Engineer: The target is a MoaD/ThiS family protein from Aeromonas.

Target sequence: MNEINVSVSVPKAIGESSKITMFGTDSVFNIITNNTSSDVYERIFTNERKFNRFVLVYLNGERIKEPSTMLSNINNEIDIIIPMAGG

Starting minibinder: MDEEDDDDEEDEEDLEELEKEIEKIVKKALKEIKKIFGGVNGDEISKEVKGIKKELREIVKEFLGEASKEEIIQMIKKILKIRKKKIKRKLKK

This is the structural model for those sequences.
């Protein structure tokens, strides 16, 4: 079995969250860039394909620091947190 | 409450104030977690709480001076939502 489920949650103010069923595994970088608009992922990643320092990315409830992290579960949740005021 | 930090103490007092607010938020989140699980799996919950507290301290340190106190608090609330969901999934099967 090579299908996995992935959710990508972004702050509502910057974009739409998504749920994906895909074949095989992929890196967090590819998942995010393929499933968010360029306006959104350009806020998440630097030109060097690293996370911007103001962005926190969680995979399955654990913070990751490398965009190259590969998904390893059947069900995967990617949560993107960016500093935003006003609650 | 918006505290205009009119105190001239320094960044250390701001950090202590944030840690106090974090403690309150974590305590509230813990109460919710215990309510959901009825106190079962206490060792697992304690382990998760310890990890969450360490993670939040690192994040506060990272963002102090880069984001406002309000922004950091909102980030922490979102992190706690994520970790609560992880605990719920882990313990509920």

Analyst: All structures and binding outcomes here are computed predictions, not measurements.

Engineer: The first step is I82S, in binder helix 3, where the isoleucine packs against target Y58, G61, D79 and I81. How is predicted binding affected?

Analyst: It isn't, really, so the starting design remains the template, the best so far. Serine gives up that packing but hydrogen-bonds to target D79, which may compensate.

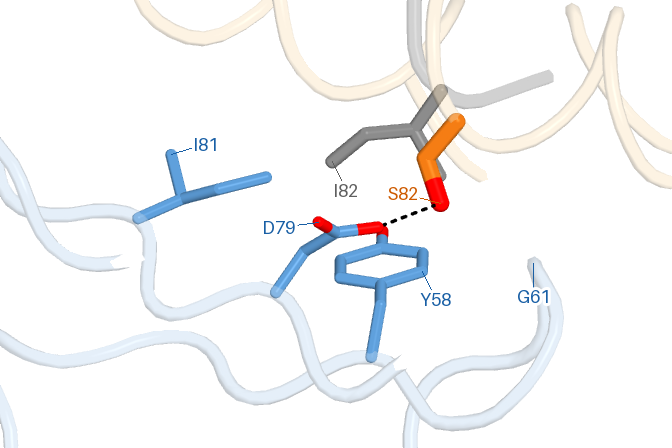
Binder I82S beside target Y58, G61, D79 and I81, with the old side chain gray, the new one orange and target residues blue. These views use one predicted model apiece and draw its polar contacts as dashes; some don't hold up in repeat predictions, and the text doesn't count them.

Engineer: Next come E62F, F63W and R83S. In helix 2, E62 forms a salt bridge with target R63, and F63 rests on target F54, L56 and P83. Binder R83 grazes target G61. Does binding survive intact?

Analyst: No, it is predicted to weaken. F62 trades the salt bridge for packing on target F54. W63 hydrogen-bonds to that residue's backbone and lies against target L56 and I81, while S83 makes no lasting contact. The lost charge pair or the bulkier ring could be responsible.

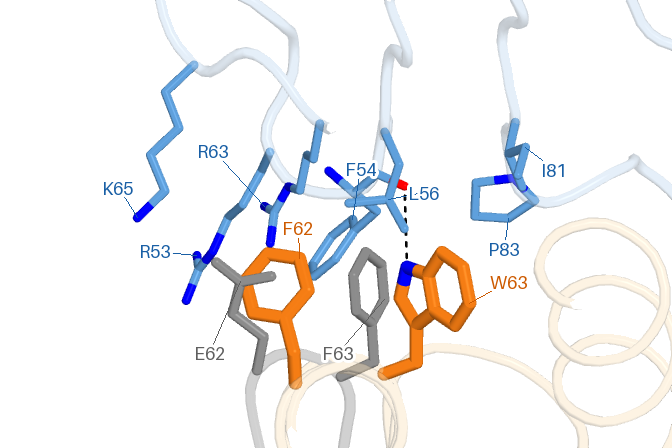
Binder F63W and E62F near target F54, L56, R63 and P83.

Engineer: How does E55L with F63W and K85R compare with the template? E55, in helix 2, packs on and hydrogen-bonds to target Y58. F63 covers the hydrophobic patch, and K85, in helix 3, pairs with target E77.

Analyst: It probably underperforms by a wide margin. L55 touches target Y58 and R63 without the hydrogen bond, and W63 keeps target F54 and P83 but loses L56. R85 bridges to target E77 and D79, which looks favorable, so I suspect the other two mutations.

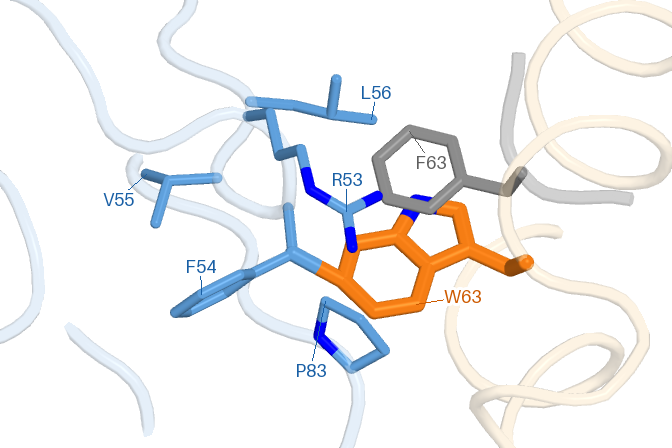
Binder F63W near target F54, L56 and P83.

Engineer: Binder A67, in a loop, touches target P83. In helix 3, I79 sits on target L56 and Y58, and K86 on target G61 and E62, with a salt bridge to the latter. Is A67V with I79L and K86H beneficial, detrimental or neutral?

Analyst: Detrimental, by prediction. V67 still touches target P83, and L79 keeps only Y58. H86 loses the salt bridge, packs on target N60 and G61, and hydrogen-bonds to the N60 backbone. This step cannot separate their effects.

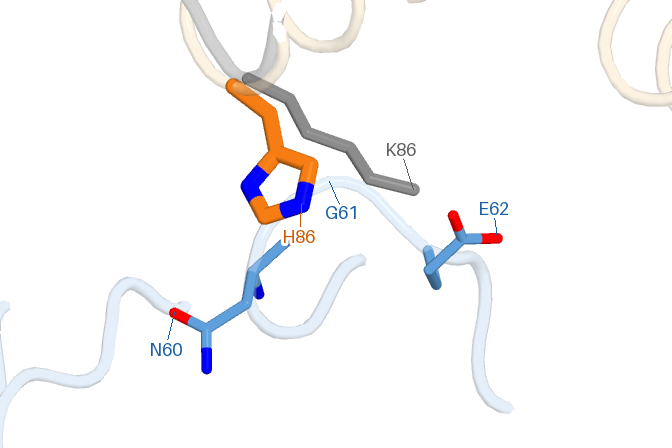
Binder K86H beside target N60, G61 and E62.

Engineer: R89, late in helix 3, forms a salt bridge with target E77. What does R89Q do to binding?

Analyst: Very little in the model. Glutamine hydrogen-bonds to the same glutamate, so a neutral polar partner seems sufficient.

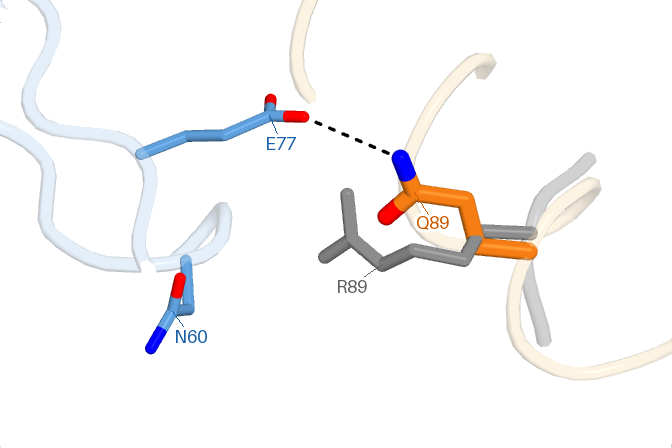
Binder R89Q near target N60 and E77.

Engineer: Does binding hold up under E55L, E71I and K85V? E55 and K85 engage target Y58 and E77 respectively, and E71, in helix 3, lies along target P83, M84 and A85.

Analyst: No, the prediction is weaker. L55 and V85 make no stable contact, and I71 settles on target F54 and P83. Binder F63 also loses target P83, and binder M75 loses target I81. Losing polar contacts while rearranging the central packing may explain it.

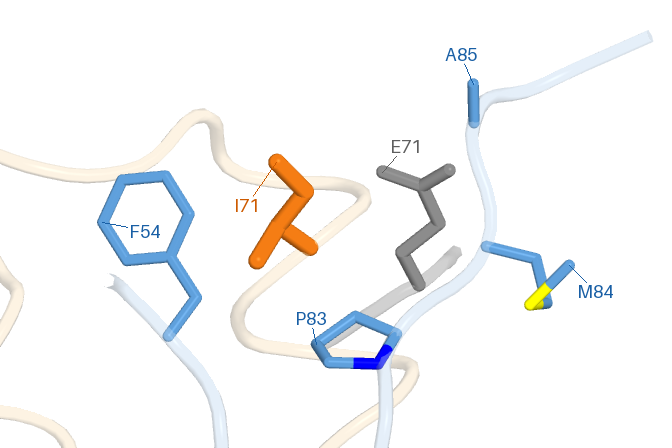
Binder E71I near target F54, P83, M84 and A85.

Engineer: Evaluate F63S alone, replacing the ring that covers target F54, L56 and P83.

Analyst: It probably falls short of the template. Serine has no persistent contact with the target. Since this is a single mutation, it is direct evidence that the phenylalanine matters, presumably by burying that nonpolar surface.

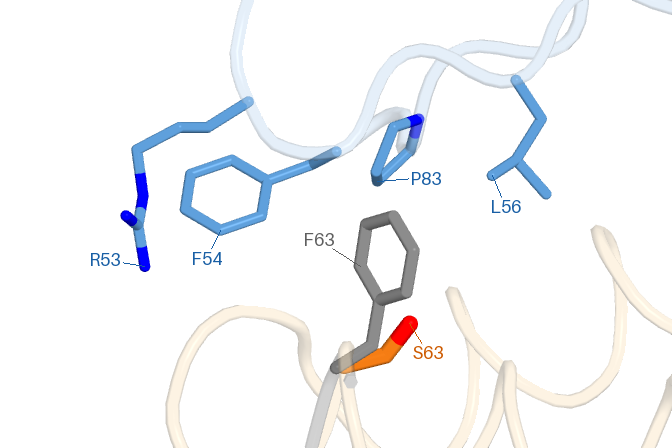
Binder F63S near target F54, L56 and P83.

Engineer: Q74, in helix 3, only brushes target M84 and G87. Which label fits Q74N?

Analyst: Neutral, as modelled. The shorter amide just brushes target A85 instead, suggesting that neither contributes much.

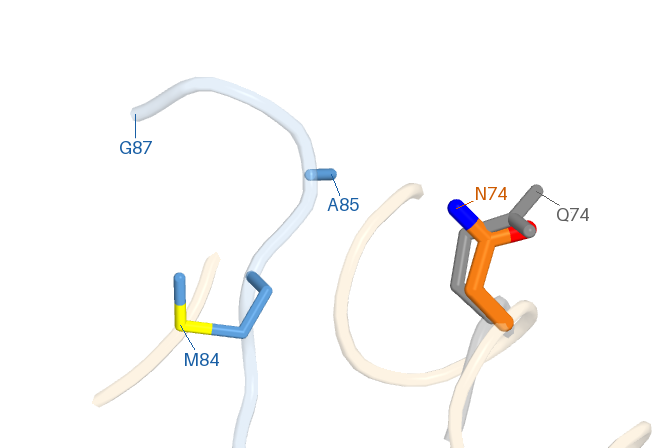
Binder Q74N near target M84, A85 and G87.

Engineer: How is binding affected by E55L, Q74L and K85N? That changes the hydrogen bond partner of target Y58, the same peripheral glutamine, and the lysine paired with target E77.

Analyst: Very negatively, according to the prediction. L74 packs on target A85, but L55 scarcely reaches Y58 and N85 has no stable partner. Every design with E55L has fared worse, hinting that the hydrogen bond matters, though other mutations always accompany it.

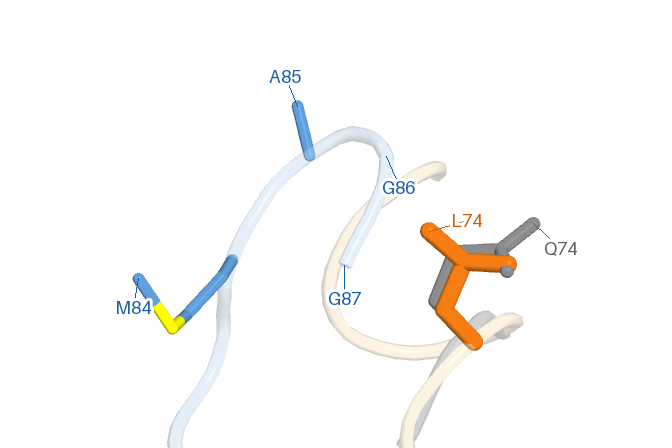
Binder Q74L near target M84, A85, G86 and G87.

Engineer: R83, in helix 3, has only slight contact with target G61. Does binding survive R83K?

Analyst: Yes, it is predicted to stay intact. Lysine keeps the charge and hydrogen-bonds to the backbone of target G61, and binder E71 gains a hydrogen bond to the target A85 backbone. Neither brings a clear benefit, so the template stays.

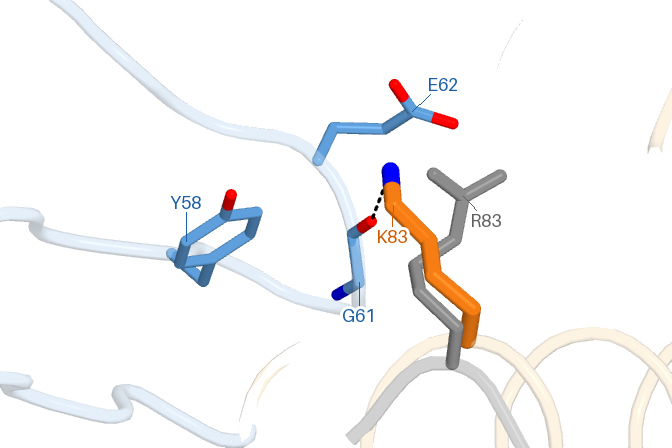
Binder R83K near target Y58, G61 and E62.

Engineer: Compare I59S, M75Y and R89T together with the template. I59, in helix 2, packs on target L56. M75, in helix 3, spans target L56, I81 and P83, and R89 pairs with target E77.

Analyst: They probably do far worse. S59 hydrogen-bonds to target R63, Y75 lies on target I81, I82 and P83, and T89 loses steady contact. Target L56 thus loses two nonpolar partners, and binder F63 and E71 both lose target P83. A disrupted hydrophobic center is the likely cause.

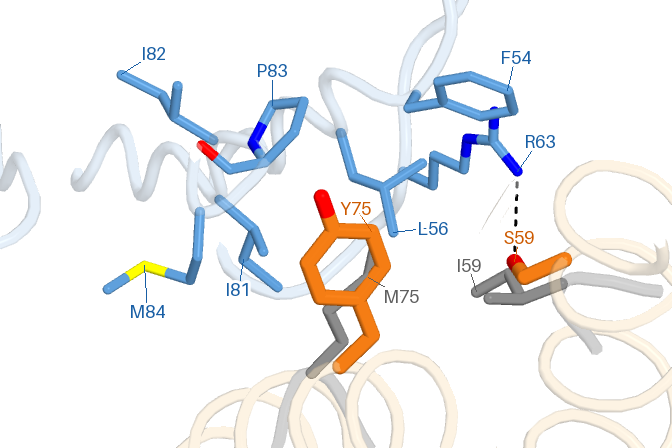
Binder M75Y and I59S near target L56, R63, I81, I82 and P83.

Engineer: Binder E66, in the loop, forms a salt bridge with target R53 and leans on target F54. Is E66R beneficial, detrimental or neutral?

Analyst: Computed to be neutral. Arginine loses the salt bridge but still leans on F54. Tolerating a charge reversal suggests that this pair adds little.

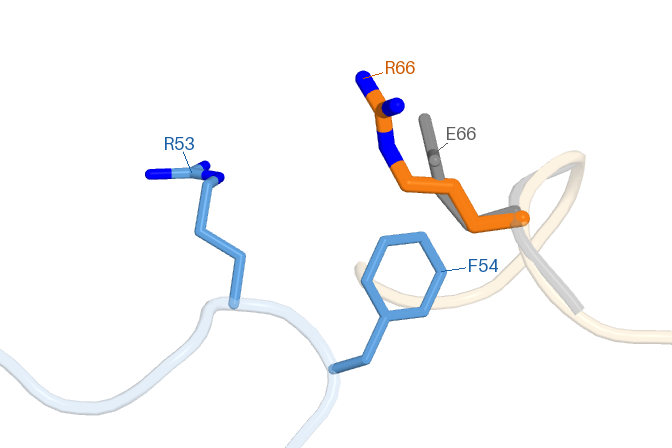
Binder E66R beside target R53 and F54.

Engineer: What happens with M75L, I79M and R83N? M75 contacts target L56, I81 and P83, I79 contacts target L56 and Y58, and R83 skims target G61.

Analyst: Predicted binding declines. L75 keeps the same partners and N83 remains marginal, while M79 retains only target Y58. As with I79L, a side chain without branching next to the backbone may fit poorly, but neither mutation is isolated.

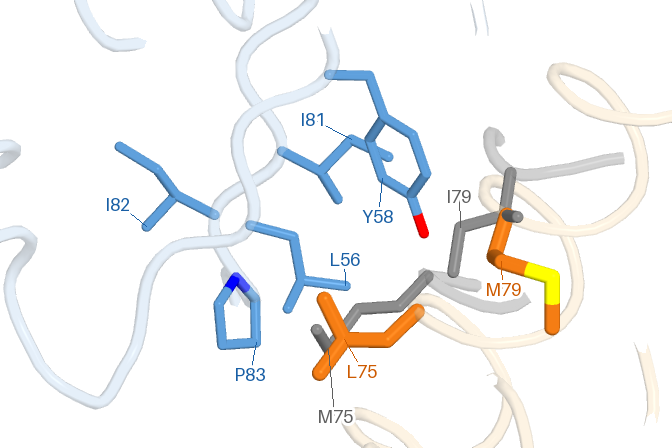
Binder M75L and I79M near target L56, Y58, I81 and P83.

Engineer: Is binding preserved with E55Y, E62Q and K86S? Binder E55 hydrogen-bonds to target Y58, binder E62 pairs with target R63, and binder K86 pairs with target E62.

Analyst: No, it is expected to weaken. Y55 keeps the hydrogen bond and packs on target Y58 and R63. Q62 hydrogen-bonds to the target R53 backbone, and S86 hardly reaches the target. Two salt bridges disappear, which may be the cost, and a hydrogen bond at position 55 does not make up for the changes.

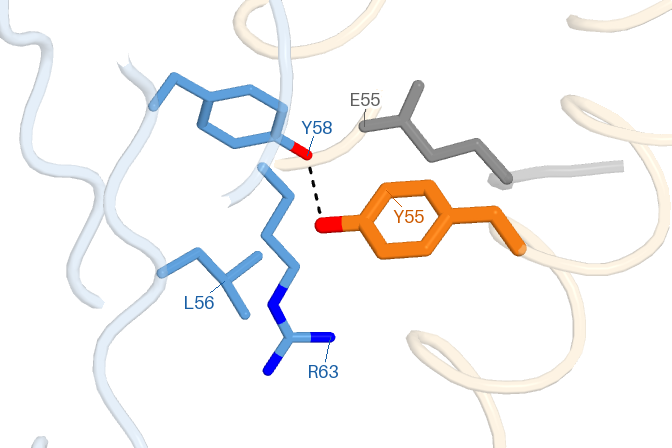
Binder E55Y near target L56, Y58 and R63.

Engineer: Evaluate K86H by itself, replacing the lysine that contacts target G61 and E62.

Analyst: It probably matches the template. Histidine packs on target N60 and G61, so the salt bridge seems replaceable. That points toward A67V or I79L in the earlier combination containing K86H.

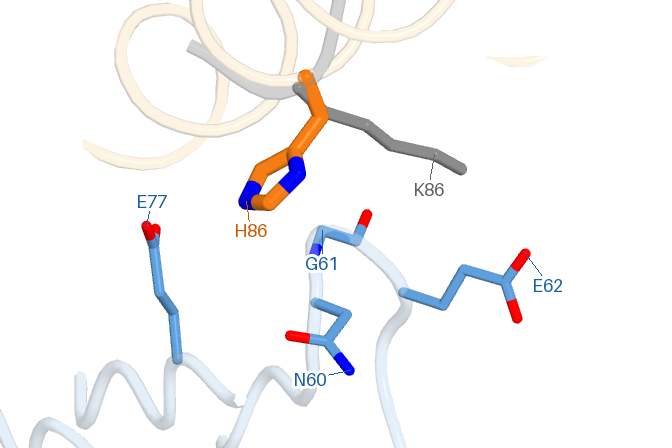
Binder K86H near target N60, G61, E62 and E77.

Engineer: Choose a label for K85Q, where the lysine packs on target E77 and forms a salt bridge with it.

Analyst: Neutral, in the prediction, although glutamine makes no lasting contact. Binder R89 may be enough for that glutamate. This adds to the suspicion on E55L in the steps that changed both 55 and 85.

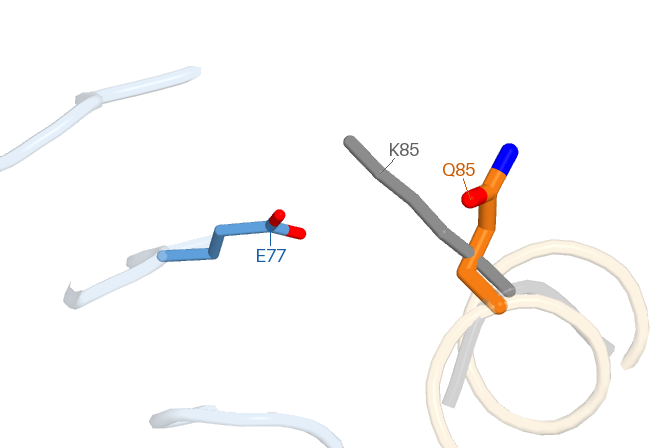
Binder K85Q beside target E77.

Engineer: How is binding affected by A67L, K86F and K93N? A67 touches target P83, K86 contacts target G61 and E62, and K93, the binder's last residue, has no steady partner.

Analyst: Positively, by prediction, and this becomes the template. L67 reaches target F54 as well as P83, F86 lies across target N60, G61 and E77, and N93 stays unengaged. Some contacts go, including binder F63 with target P83. The two larger nonpolar surfaces plausibly extend packing at both ends of the interface, but no single mutation can take the credit.

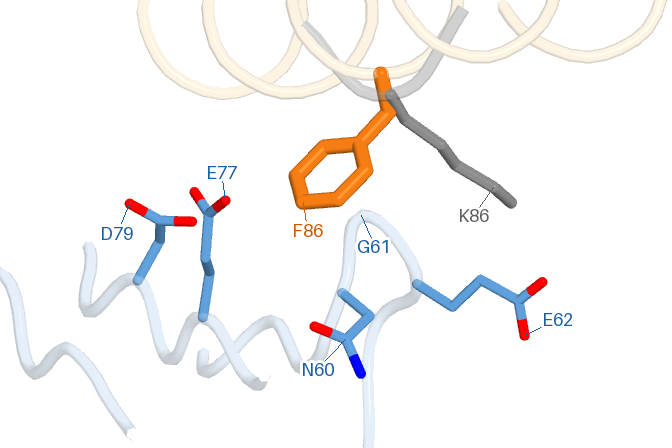
Binder K86F near target N60, G61, E62, E77 and D79.

Engineer: On that template, does binding survive I79V? The isoleucine packs on target L56 and Y58.

Analyst: Yes, and it is predicted to improve, so the mutation is kept. Valine packs on target Y58 and I81. Leucine and methionine also gave up target L56, so that loss cannot distinguish them. Valine's compact shape, branched next to the backbone, may sit better against the target's strands, though it is tested in a different background.

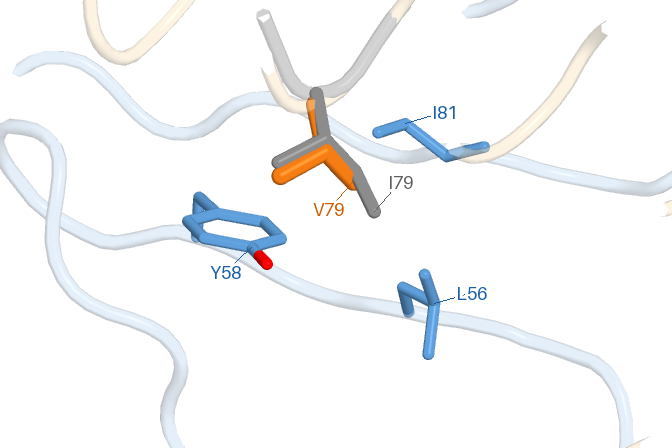
Binder I79V near target L56, Y58 and I81.

Engineer: Which design is best overall?

Analyst: This one, carrying A67L, I79V, K86F and K93N. It is predicted to bind better than the start, with a confidently modelled interface.

Final sequence: MDEEDDDDEEDEEDLEELEKEIEKIVKKALKEIKKIFGGVNGDEISKEVKGIKKELREIVKEFLGELSKEEIIQMIKKVLKIRKKFIKRKLKN

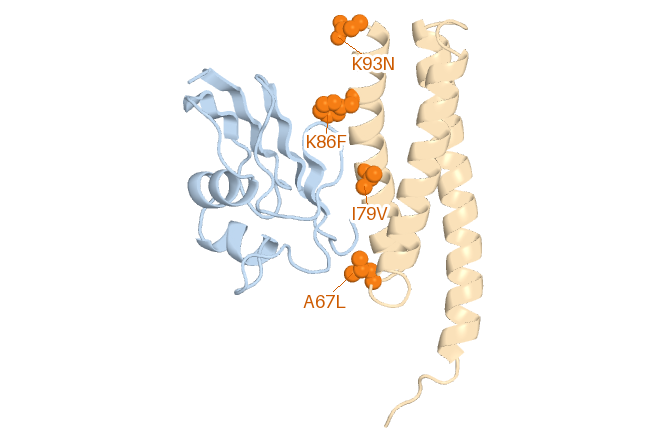
The final complex, with the target pale blue, the binder pale orange and side chains that differ from the start shown as orange spheres.

Engineer: What does this target want from a binder?

Analyst: The predictions favor close nonpolar packing over target F54, L56, Y58, I81 and P83. Binder I59, F63, M75 and V79 supply much of it, with the clearest evidence for phenylalanine at 63 and compact valine at 79. Leucine at 67 and phenylalanine at 86, the latter over target N60, G61 and E77, are favored as part of one combination.

Among polar contacts, binder E55 with target Y58 and binder E62 with target R63 look worth keeping, though neither is tested alone. Binder positions 66, 74, 82, 83, 85 and 89 each tolerate the single polar substitution tried there.

The predictions argue against serine at 63. Less certainly, they disfavor tryptophan there, leucine at 55, serine at 59 together with tyrosine at 75, and leucine or methionine at 79.